# Nanobody substitutions against an RHS repeat protein

The target is an RHS repeat protein from Gilliamella: MTLKIRYCGATGNRLTFFSDKHFEYDRFGKLIAEKRGKDHRLVTHYQYDCRHRLIKVIKPTGLIITYTYDAFNRRTSKTVDGKTTEFMYSSHP

The starting nanobody, numbered sequentially along its chain, is: EVQLVESGGGLVQPGGSLRLSCAASGFTIDDYAMSWVRQAPGKGLEWVSYISSGSGSTNYADSVKGRFTISRDNSKNTLYLQMNSLRAEDTASYYCARNEPYEDGEAVWGQGTLVTVSS

Structure prediction before any mutation:
Amino acid sequence: MTLKIRYCGATGNRLTFFSDKHFEYDRFGKLIAEKRGKDHRLVTHYQYDCRHRLIKVIKPTGLIITYTYDAFNRRTSKTVDGKTTEFMYSSHP
Amino acid sequence: EVQLVESGGGLVQPGGSLRLSCAASGFTIDDYAMSWVRQAPGKGLEWVSYISSGSGSTNYADSVKGRFTISRDNSKNTLYLQMNSLRAEDTASYYCARNEPYEDGEAVWGQGTLVTVSS
């Protein structure tokens, strides 16, 4: 089974603008906000744990998406609207 | 075609009440998490309330807790916001939104209904 790892934020050159979207980053280069729409009023916020892994996304509508991780920094679950999807990995790296 | 149409806004005195409606078409309202979001004149969007798909679990912004109640009537495919003890700072255009369950998903928005709280 293929191991999938997802990152938050862009690698290398920071993506600060794409289409109608504007991106804000913390001092470590992690994406903390996406602003879009008229006057950039549609704001998505991103939160990270102390190991800099994305743990929470807060949509402009109040929808909250959360993630958990294993010791190898692989996502193990996603929770949306009170519903949790678990990700299974066939082996450890 | 998916549509959301808000209604019930108007002029009301402080301390008064209004009930906003959001009629949904093109989808079953119970299958999606639904939200109310407001925008005061010259301000950004402020999330107001959220109701989960299916279960109907609710959540509110601190600014409206105890005064506002989100609900839905599945037989009418309609979302409601009961607003009590209205204050001048509740003056805003109120939008209902259908949430998409993806990080990059675009919510579906209504056109809004204006609530003005003024003496």
């Amino acid at each position: 089974m293929t191991l999938k790892i997802r990152y938050c934020g862009a690698t290398g050159n920071r993506l600060t603008f794409f289409s109608d979207k504007h991106f804000e980053y913390d001092r470590f280069g992690k994406l903390i906000a996406e602003k879009r729409g008229k006057d950039h009023r549609l704001v998505t916020h991103y939160q990270y744990d102390c190991r800099h892994r994305l743990i929470k996304v807060i949509k402009p509508t109040g929808l909250i998406i959360t993630y958990t991780y294993d010791a190898f920094n692989r996502r193990t679950s996603k929770t949306v609207d009170g519903k949790t999807t678990e990700f299974m990995y066939s082996s450890h790296p | 075609e998916v549509q959301l149409v808000e209604s019930g806004g108007g002029l009301v005195q402080p301390g008064g009440s209004l009930r906003l409606s959001c009629a949904a078409s093109g989808f079953t309202i119970d299958d999606y998490a639904m939200s109310w979001v407001r925008q005061a004149p010259g301000k950004g969007l402020e999330w107001v309330s959220y109701i989960s798909s299916g279960s109907g679990s609710t959540n509110y912004a601190d600014s409206v807790k105890g005064r506002f109640t989100i609900s839905r009537d599945n037989s009418k495919n309609t979302l409601y916001l009961q607003m009590n003890s209205l204050r001048a700072e509740d003056t805003a255009s109120y939008y209902c939104a259908r949430n998409e369950p993806y990080e990059d998903g675009e919510a579906v928005w209504g056109q809004g209904t204006l609530v003005t709280v003024s003496s």

Nothing here has been measured: the structures and outcomes are all computed predictions.

## Candidate 1

The short version for S35V, A97S, P101R and E103Q: far worse predicted binding than the starting design. Originally, binder Ser35 and Ala97 rest against target Thr61, with the serine hydrogen-bonding to its backbone. Binder Pro101 grazes the target, and Glu103 forms a salt bridge with target Arg75. Valine removes a hydroxyl, arginine adds bulk and glutamine removes a charge, but the variant cannot be placed reliably and no single substitution can be blamed.

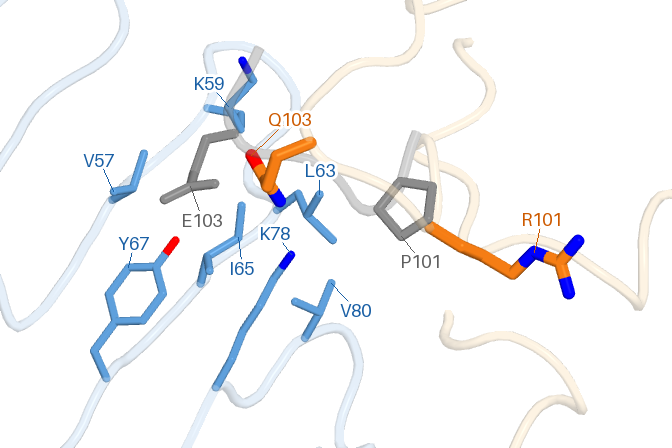
E103Q and P101R on the earlier pose near target Val57, Tyr67 and Lys78, with old side chains gray, new ones orange and target residues blue. These views use one predicted model apiece and draw its polar contacts as dashes; some don't hold up in repeat predictions, and the text doesn't count them.

## Candidate 2

The S53K, N99S, E103W variant is predicted to bind far worse. Each replaced residue made hydrogen bonds: Ser53 to target Asp81 and Lys83, Asn99 to target Thr61, and Glu103 to target Tyr67. Such bonds depend on reach and direction, which these substitutions may upset, though no dependable complex emerges to show it.

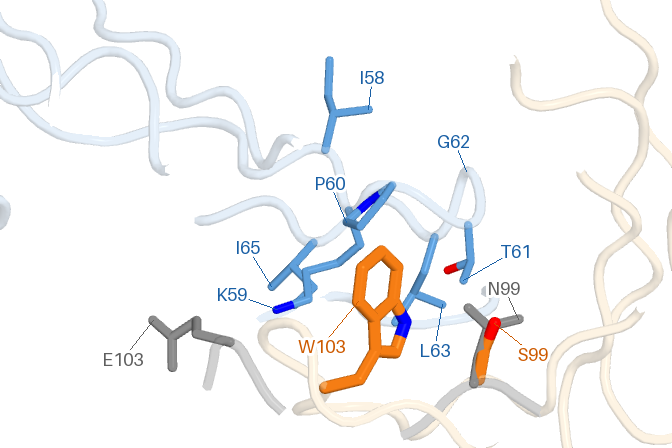
E103W and N99S on the earlier pose, near target Lys59, Thr61 and Leu63.

## Candidate 3

With S52E, P101T and Y102K introduced, predicted affinity rises. Binder Ser52 only brushed target Asp81, whereas Glu52 lies against it and hydrogen-bonds to the backbone of target Gly82. Binder Thr101 replaces proline's glancing contact with packing against target Val80 and a backbone hydrogen bond to target Lys78, perhaps because removing the ring frees the loop. Binder Lys102 stays as peripheral as the tyrosine.

There are losses too: binder Tyr50 gives up target Leu63 and Asp81 while gaining Gly62, and binder Leu45 leaves target Leu42. All three substitutions are carried forward, with the credit undivided.

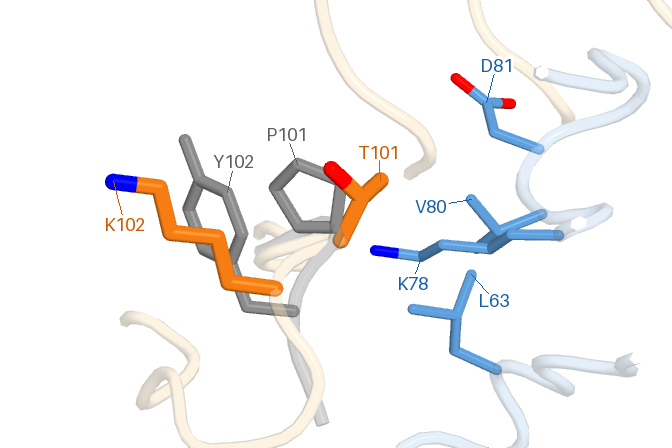
P101T and Y102K near target Lys78 and Val80, with the old binder overlaid on the new pose.

## Candidate 4

If G105E is made, the binder is expected to bind better than the best design so far. Glycine and glutamate both hydrogen-bond to target Lys59 through the backbone, so that bond does not explain the gain. Glutamate may stiffen the loop or complement the lysine's charge. Another backbone bond to that lysine shifts from binder Glu103 to Lys102, and binder Glu106 comes close to the like-charged target Glu34. G105E is kept.

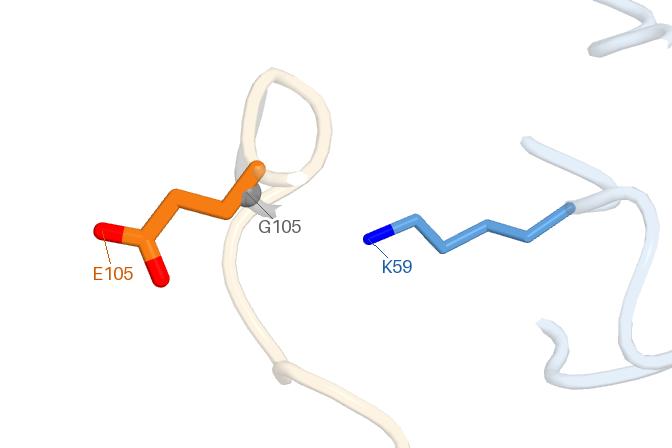
G105E beside target Lys59.

## Candidate 5

If this binder is edited by T101F, it is predicted to bind less strongly. Phenylalanine retains threonine's contacts with target Lys78 and Val80 and also reaches target Asp81, which binder Ala33 no longer touches. An aromatic ring may be a poor neighbour for that carboxylate, and new hydrogen bonds elsewhere, including binder Tyr95 to target Arg41, do not compensate. Threonine stays.

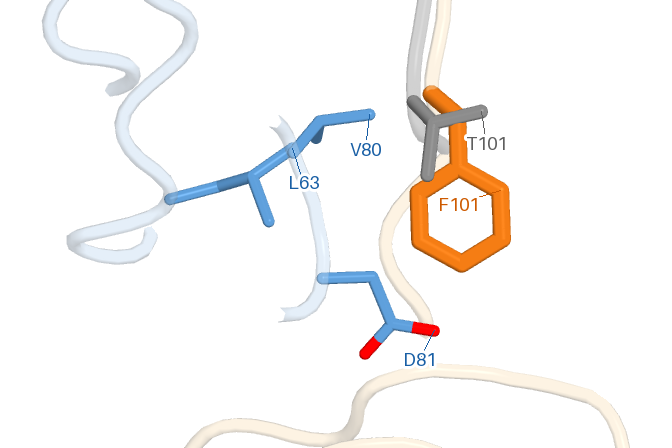
T101F near target Leu63, Val80 and Asp81.

## Candidate 6

The short version for A33V: about the same predicted binding. In CDR1, valine keeps alanine's contact with target Asp81 and extends to the hydrophobic target Leu63. Binder Glu106 also ceases to lie close to target Glu34. Both changes look favorable, yet they bring no clear gain, and the substitution is not adopted here.

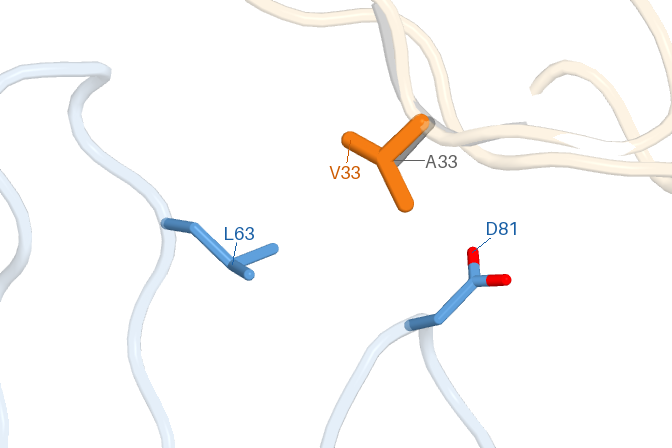
A33V near target Leu63 and Asp81, with the old binder overlaid on the new pose.

## Candidate 7

The D30G, A33V, E100D, E103Q variant binds better, according to the prediction. Binder position 30 has no stable target contact before or after, and Val33 again reaches target Leu63. Binder Asp100 keeps a backbone hydrogen bond to target Lys59. Binder Gln103, like the glutamate, lies against target Val57 and hydrogen-bonds to target Tyr67, so these contacts need no charge.

Binder Glu106 again separates from target Glu34. Since A33V alone was neutral, the other substitutions probably contribute, perhaps by reducing negative charge, but the contacts do not settle it. All four are carried forward.

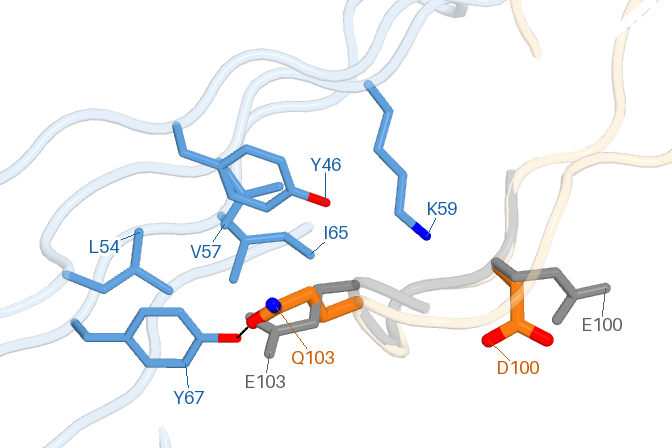
E103Q and E100D near target Val57, Lys59 and Tyr67.

## Candidate 8

With E52S, D100E and Q103E introduced, computed affinity falls. All three restore starting residues. Binder Ser52 hydrogen-bonds to target Asp81, replacing a contact between like charges, and Glu100 keeps the backbone bond to target Lys59. Binder Glu103 gains a salt bridge to target Arg75 but loses target Val57. Packing may matter more here than the attractive polar pairings, although the effects cannot be separated. The reversions are dropped.

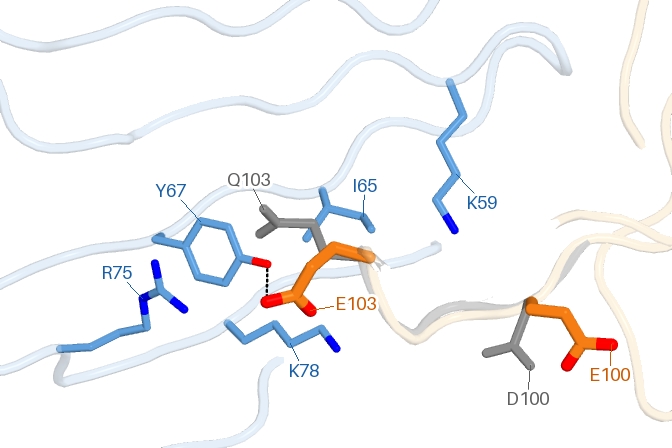
Q103E and D100E near target Lys59, Tyr67 and Arg75, with the old binder overlaid on the new pose.

## Candidate 9

If S35R, D100E and E106R are made, the binder is expected to bind far worse, with no reliable placement. Binder Ser35 fitted against target Thr61, where arginine may be too large. Binder Glu106 formed a salt bridge with target Arg36, so reversing its charge could turn attraction into repulsion.

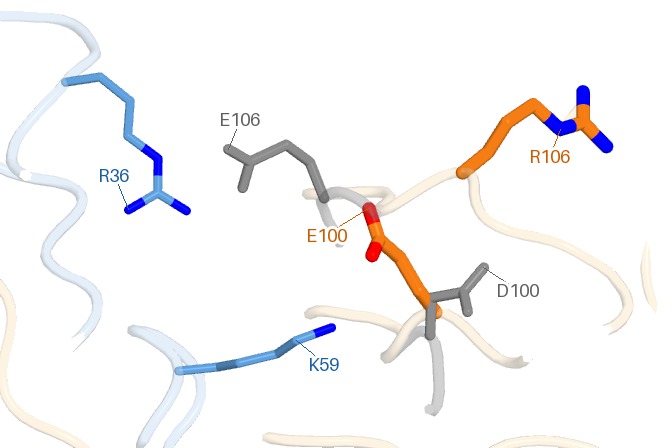
D100E and E106R on the earlier pose, near target Arg36 and Lys59.

## Candidate 10

Edited by K102W, Q103F, E105W and A107V, the binder is predicted to bind far less strongly. Its Lys102 and Glu105 made backbone bonds to target Lys59, Gln103 bonded to target Tyr67, and Ala107 skimmed target Thr61. The new contacts are uncertain, but phenylalanine cannot replace glutamine's hydrogen bond, and so much bulk may distort CDR3.

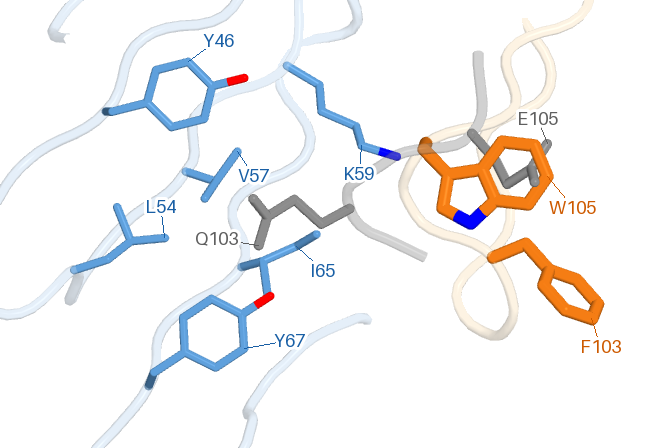
Q103F and E105W on the earlier pose, near target Val57, Lys59 and Tyr67.

## Candidate 11

The short version for S35T, S53M, D100A and K102Q: far worse modelled binding, without a trustworthy complex. Methionine removes the binder hydroxyl that bonded to target Asp81, and threonine's extra methyl may crowd target Thr61. Binder Asp100 and Lys102 held target Lys59 through their backbones, so any harm there could come through loop shape.

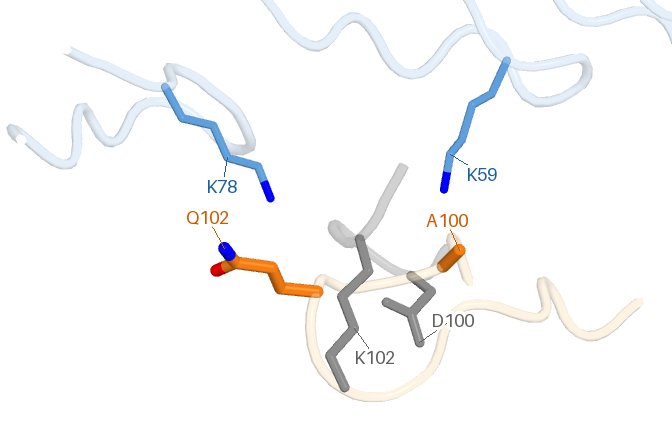
K102Q and D100A on the earlier pose, near target Lys59 and Lys78.

## Candidate 12

The Y50W, N99D, T101I, Q103K variant is predicted to bind far worse, and its position is unresolved. Binder Tyr50 and Thr101, which lay against target Gly62 and Val80 respectively, both grow. The neutral binder amides that bonded to target Thr61 and Tyr67 become charged, which may be costly beside the hydrophobic target Leu63 and Val57.

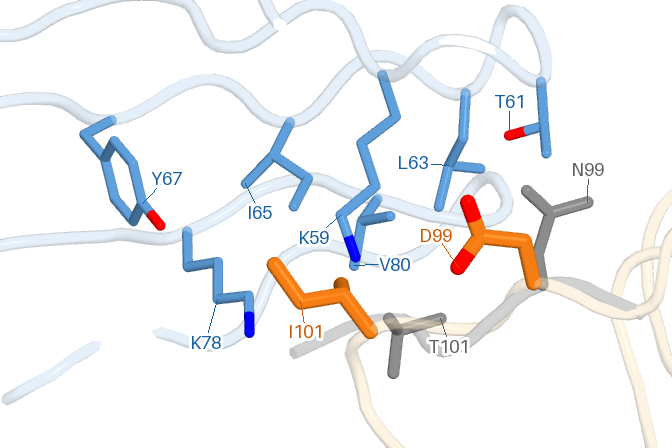
T101I and N99D on the earlier pose, near target Thr61, Leu63 and Val80.

## Candidate 13

With A107R introduced, predicted affinity falls sharply. Binder Ala107 hardly reached target Thr61, yet this substitution alone leaves no convincing complex. A plausible inference is that a long, charged side chain cannot be accommodated here. Light contact does not make a position free to change.

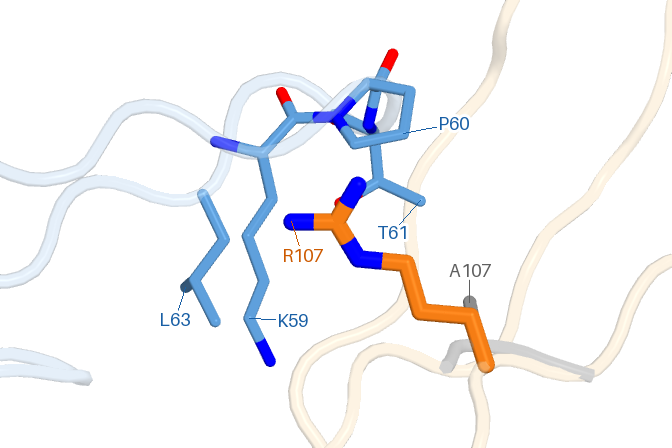
A107R on the earlier pose, near target Lys59, Pro60 and Thr61.

## Candidate 14

If S53P, N99W, D100N and E106L are made, binding is expected to be far worse. With no settled structure, only the old contacts offer clues. Proline lacks the hydrogen-bond donors that binder Ser53 could offer target Asp81. Tryptophan may not fit where binder Asn99 met target Thr61, and leucine cannot maintain the salt bridge to target Arg36.

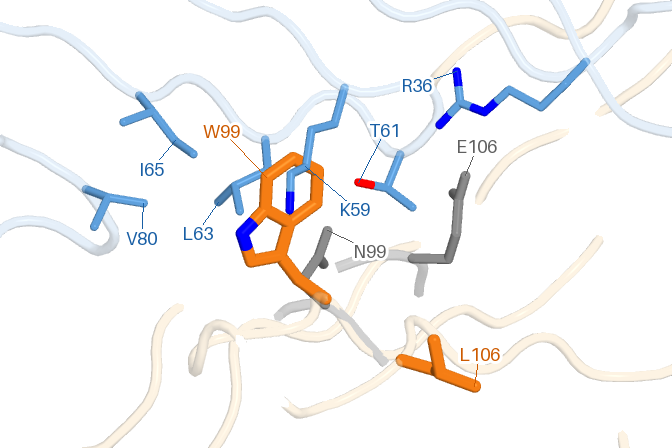
N99W and E106L on the earlier pose, near target Arg36, Thr61 and Leu63.

## Candidate 15

If the binder is edited by Y50L, S53V and D100L, it is predicted to bind far less strongly. The original residues met target Gly62, Asp81 and Lys59 respectively, and all become aliphatic. Losing the serine hydroxyl beside the aspartate is one possible cause, but the variant's arrangement is too uncertain to tell.

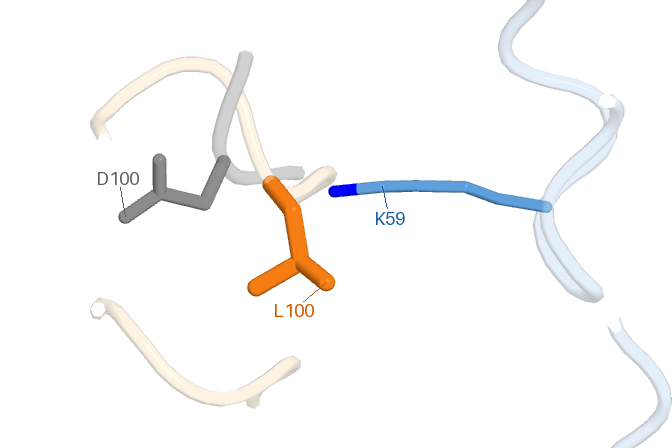
D100L on the earlier pose, beside target Lys59.

## Candidate 16

The short version for Y50T, E52N, N99H and K102W: far worse predicted binding, with no credible new contacts to inspect. The shorter threonine and asparagine may lose packing against target Gly62 and Asp81. Histidine may not reproduce the bond from binder Asn99 to target Thr61, and tryptophan could disturb the loop at target Lys59.

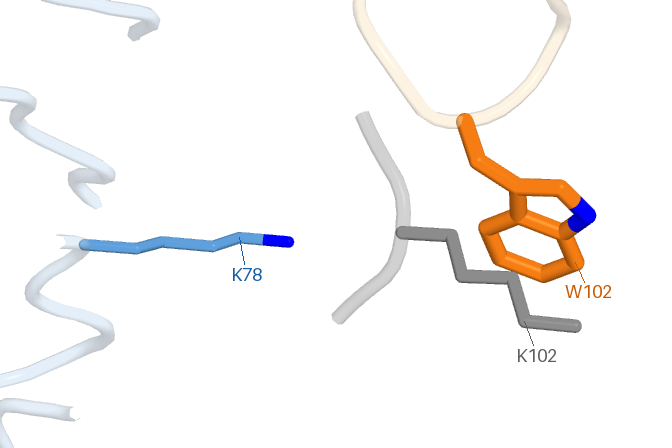
K102W beside target Lys78.

## Candidate 17

The V33I, S53T, E105D variant binds far worse in the prediction and cannot be positioned reliably. These are conservative substitutions: the binder gains a little bulk where Val33 and Ser53 met target Asp81, and shortens a residue whose backbone bonded to target Lys59. The result suggests a tight fit without revealing which change upsets it.

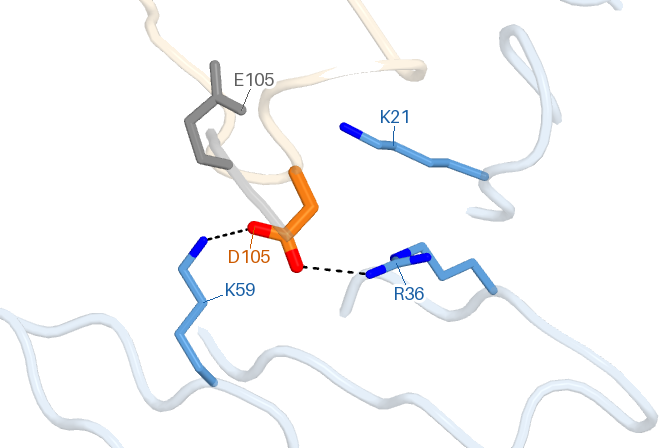
E105D near target Lys21, Arg36 and Lys59.

## The final design and what the target wants

The best design overall is candidate 7: EVQLVESGGGLVQPGGSLRLSCAASGFTIGDYVMSWVRQAPGKGLEWVSYIESGSGSTNYADSVKGRFTISRDNSKNTLYLQMNSLRAEDTASYYCARNDTKQDEEAVWGQGTLVTVSS

It carries D30G, A33V, S52E, E100D, P101T, Y102K, E103Q and G105E. It is predicted to bind far better than the start, although the modelled interface is only moderately certain.

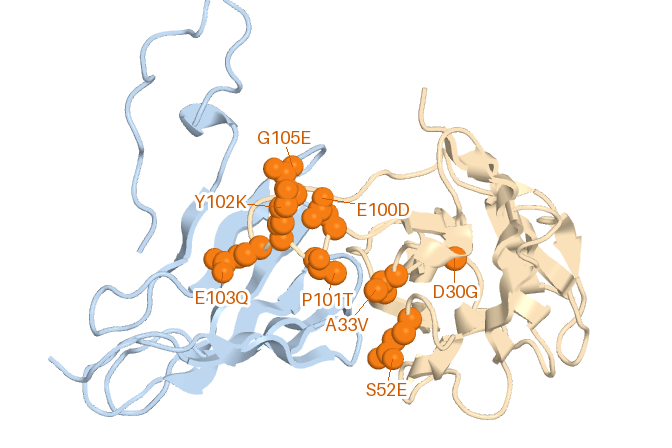
The whole final complex, with the target pale blue, the binder pale orange and side chains that differ from the start as orange spheres.

The predictions favor a close fit around target Thr61, with hydrogen bonds from binder Ser35, Trp47 and Asn99 and packing from binder Val37 and Trp109. Near target Asp81, they favor a binder with alanine or valine at 33, tyrosine at 50, glutamate at 52 and serine at 53.

In CDR3, the favored binder presents its backbone at 100, 102 and 105 to target Lys59, with glutamate preferred over glycine at 105. It also places a compact Thr101 against target Val80, a neutral Gln103 by target Val57 and Tyr67, and an acidic Glu106 opposite target Arg36.

Single substitutions argue against phenylalanine at binder position 101 and, most strongly, arginine at 107. Less certainly, because the changes came in groups, the predictions discourage enlarging binder Ser35 or Ser53, replacing its Tyr50, Asn99 or Glu106, and crowding CDR3 with large aromatic side chains.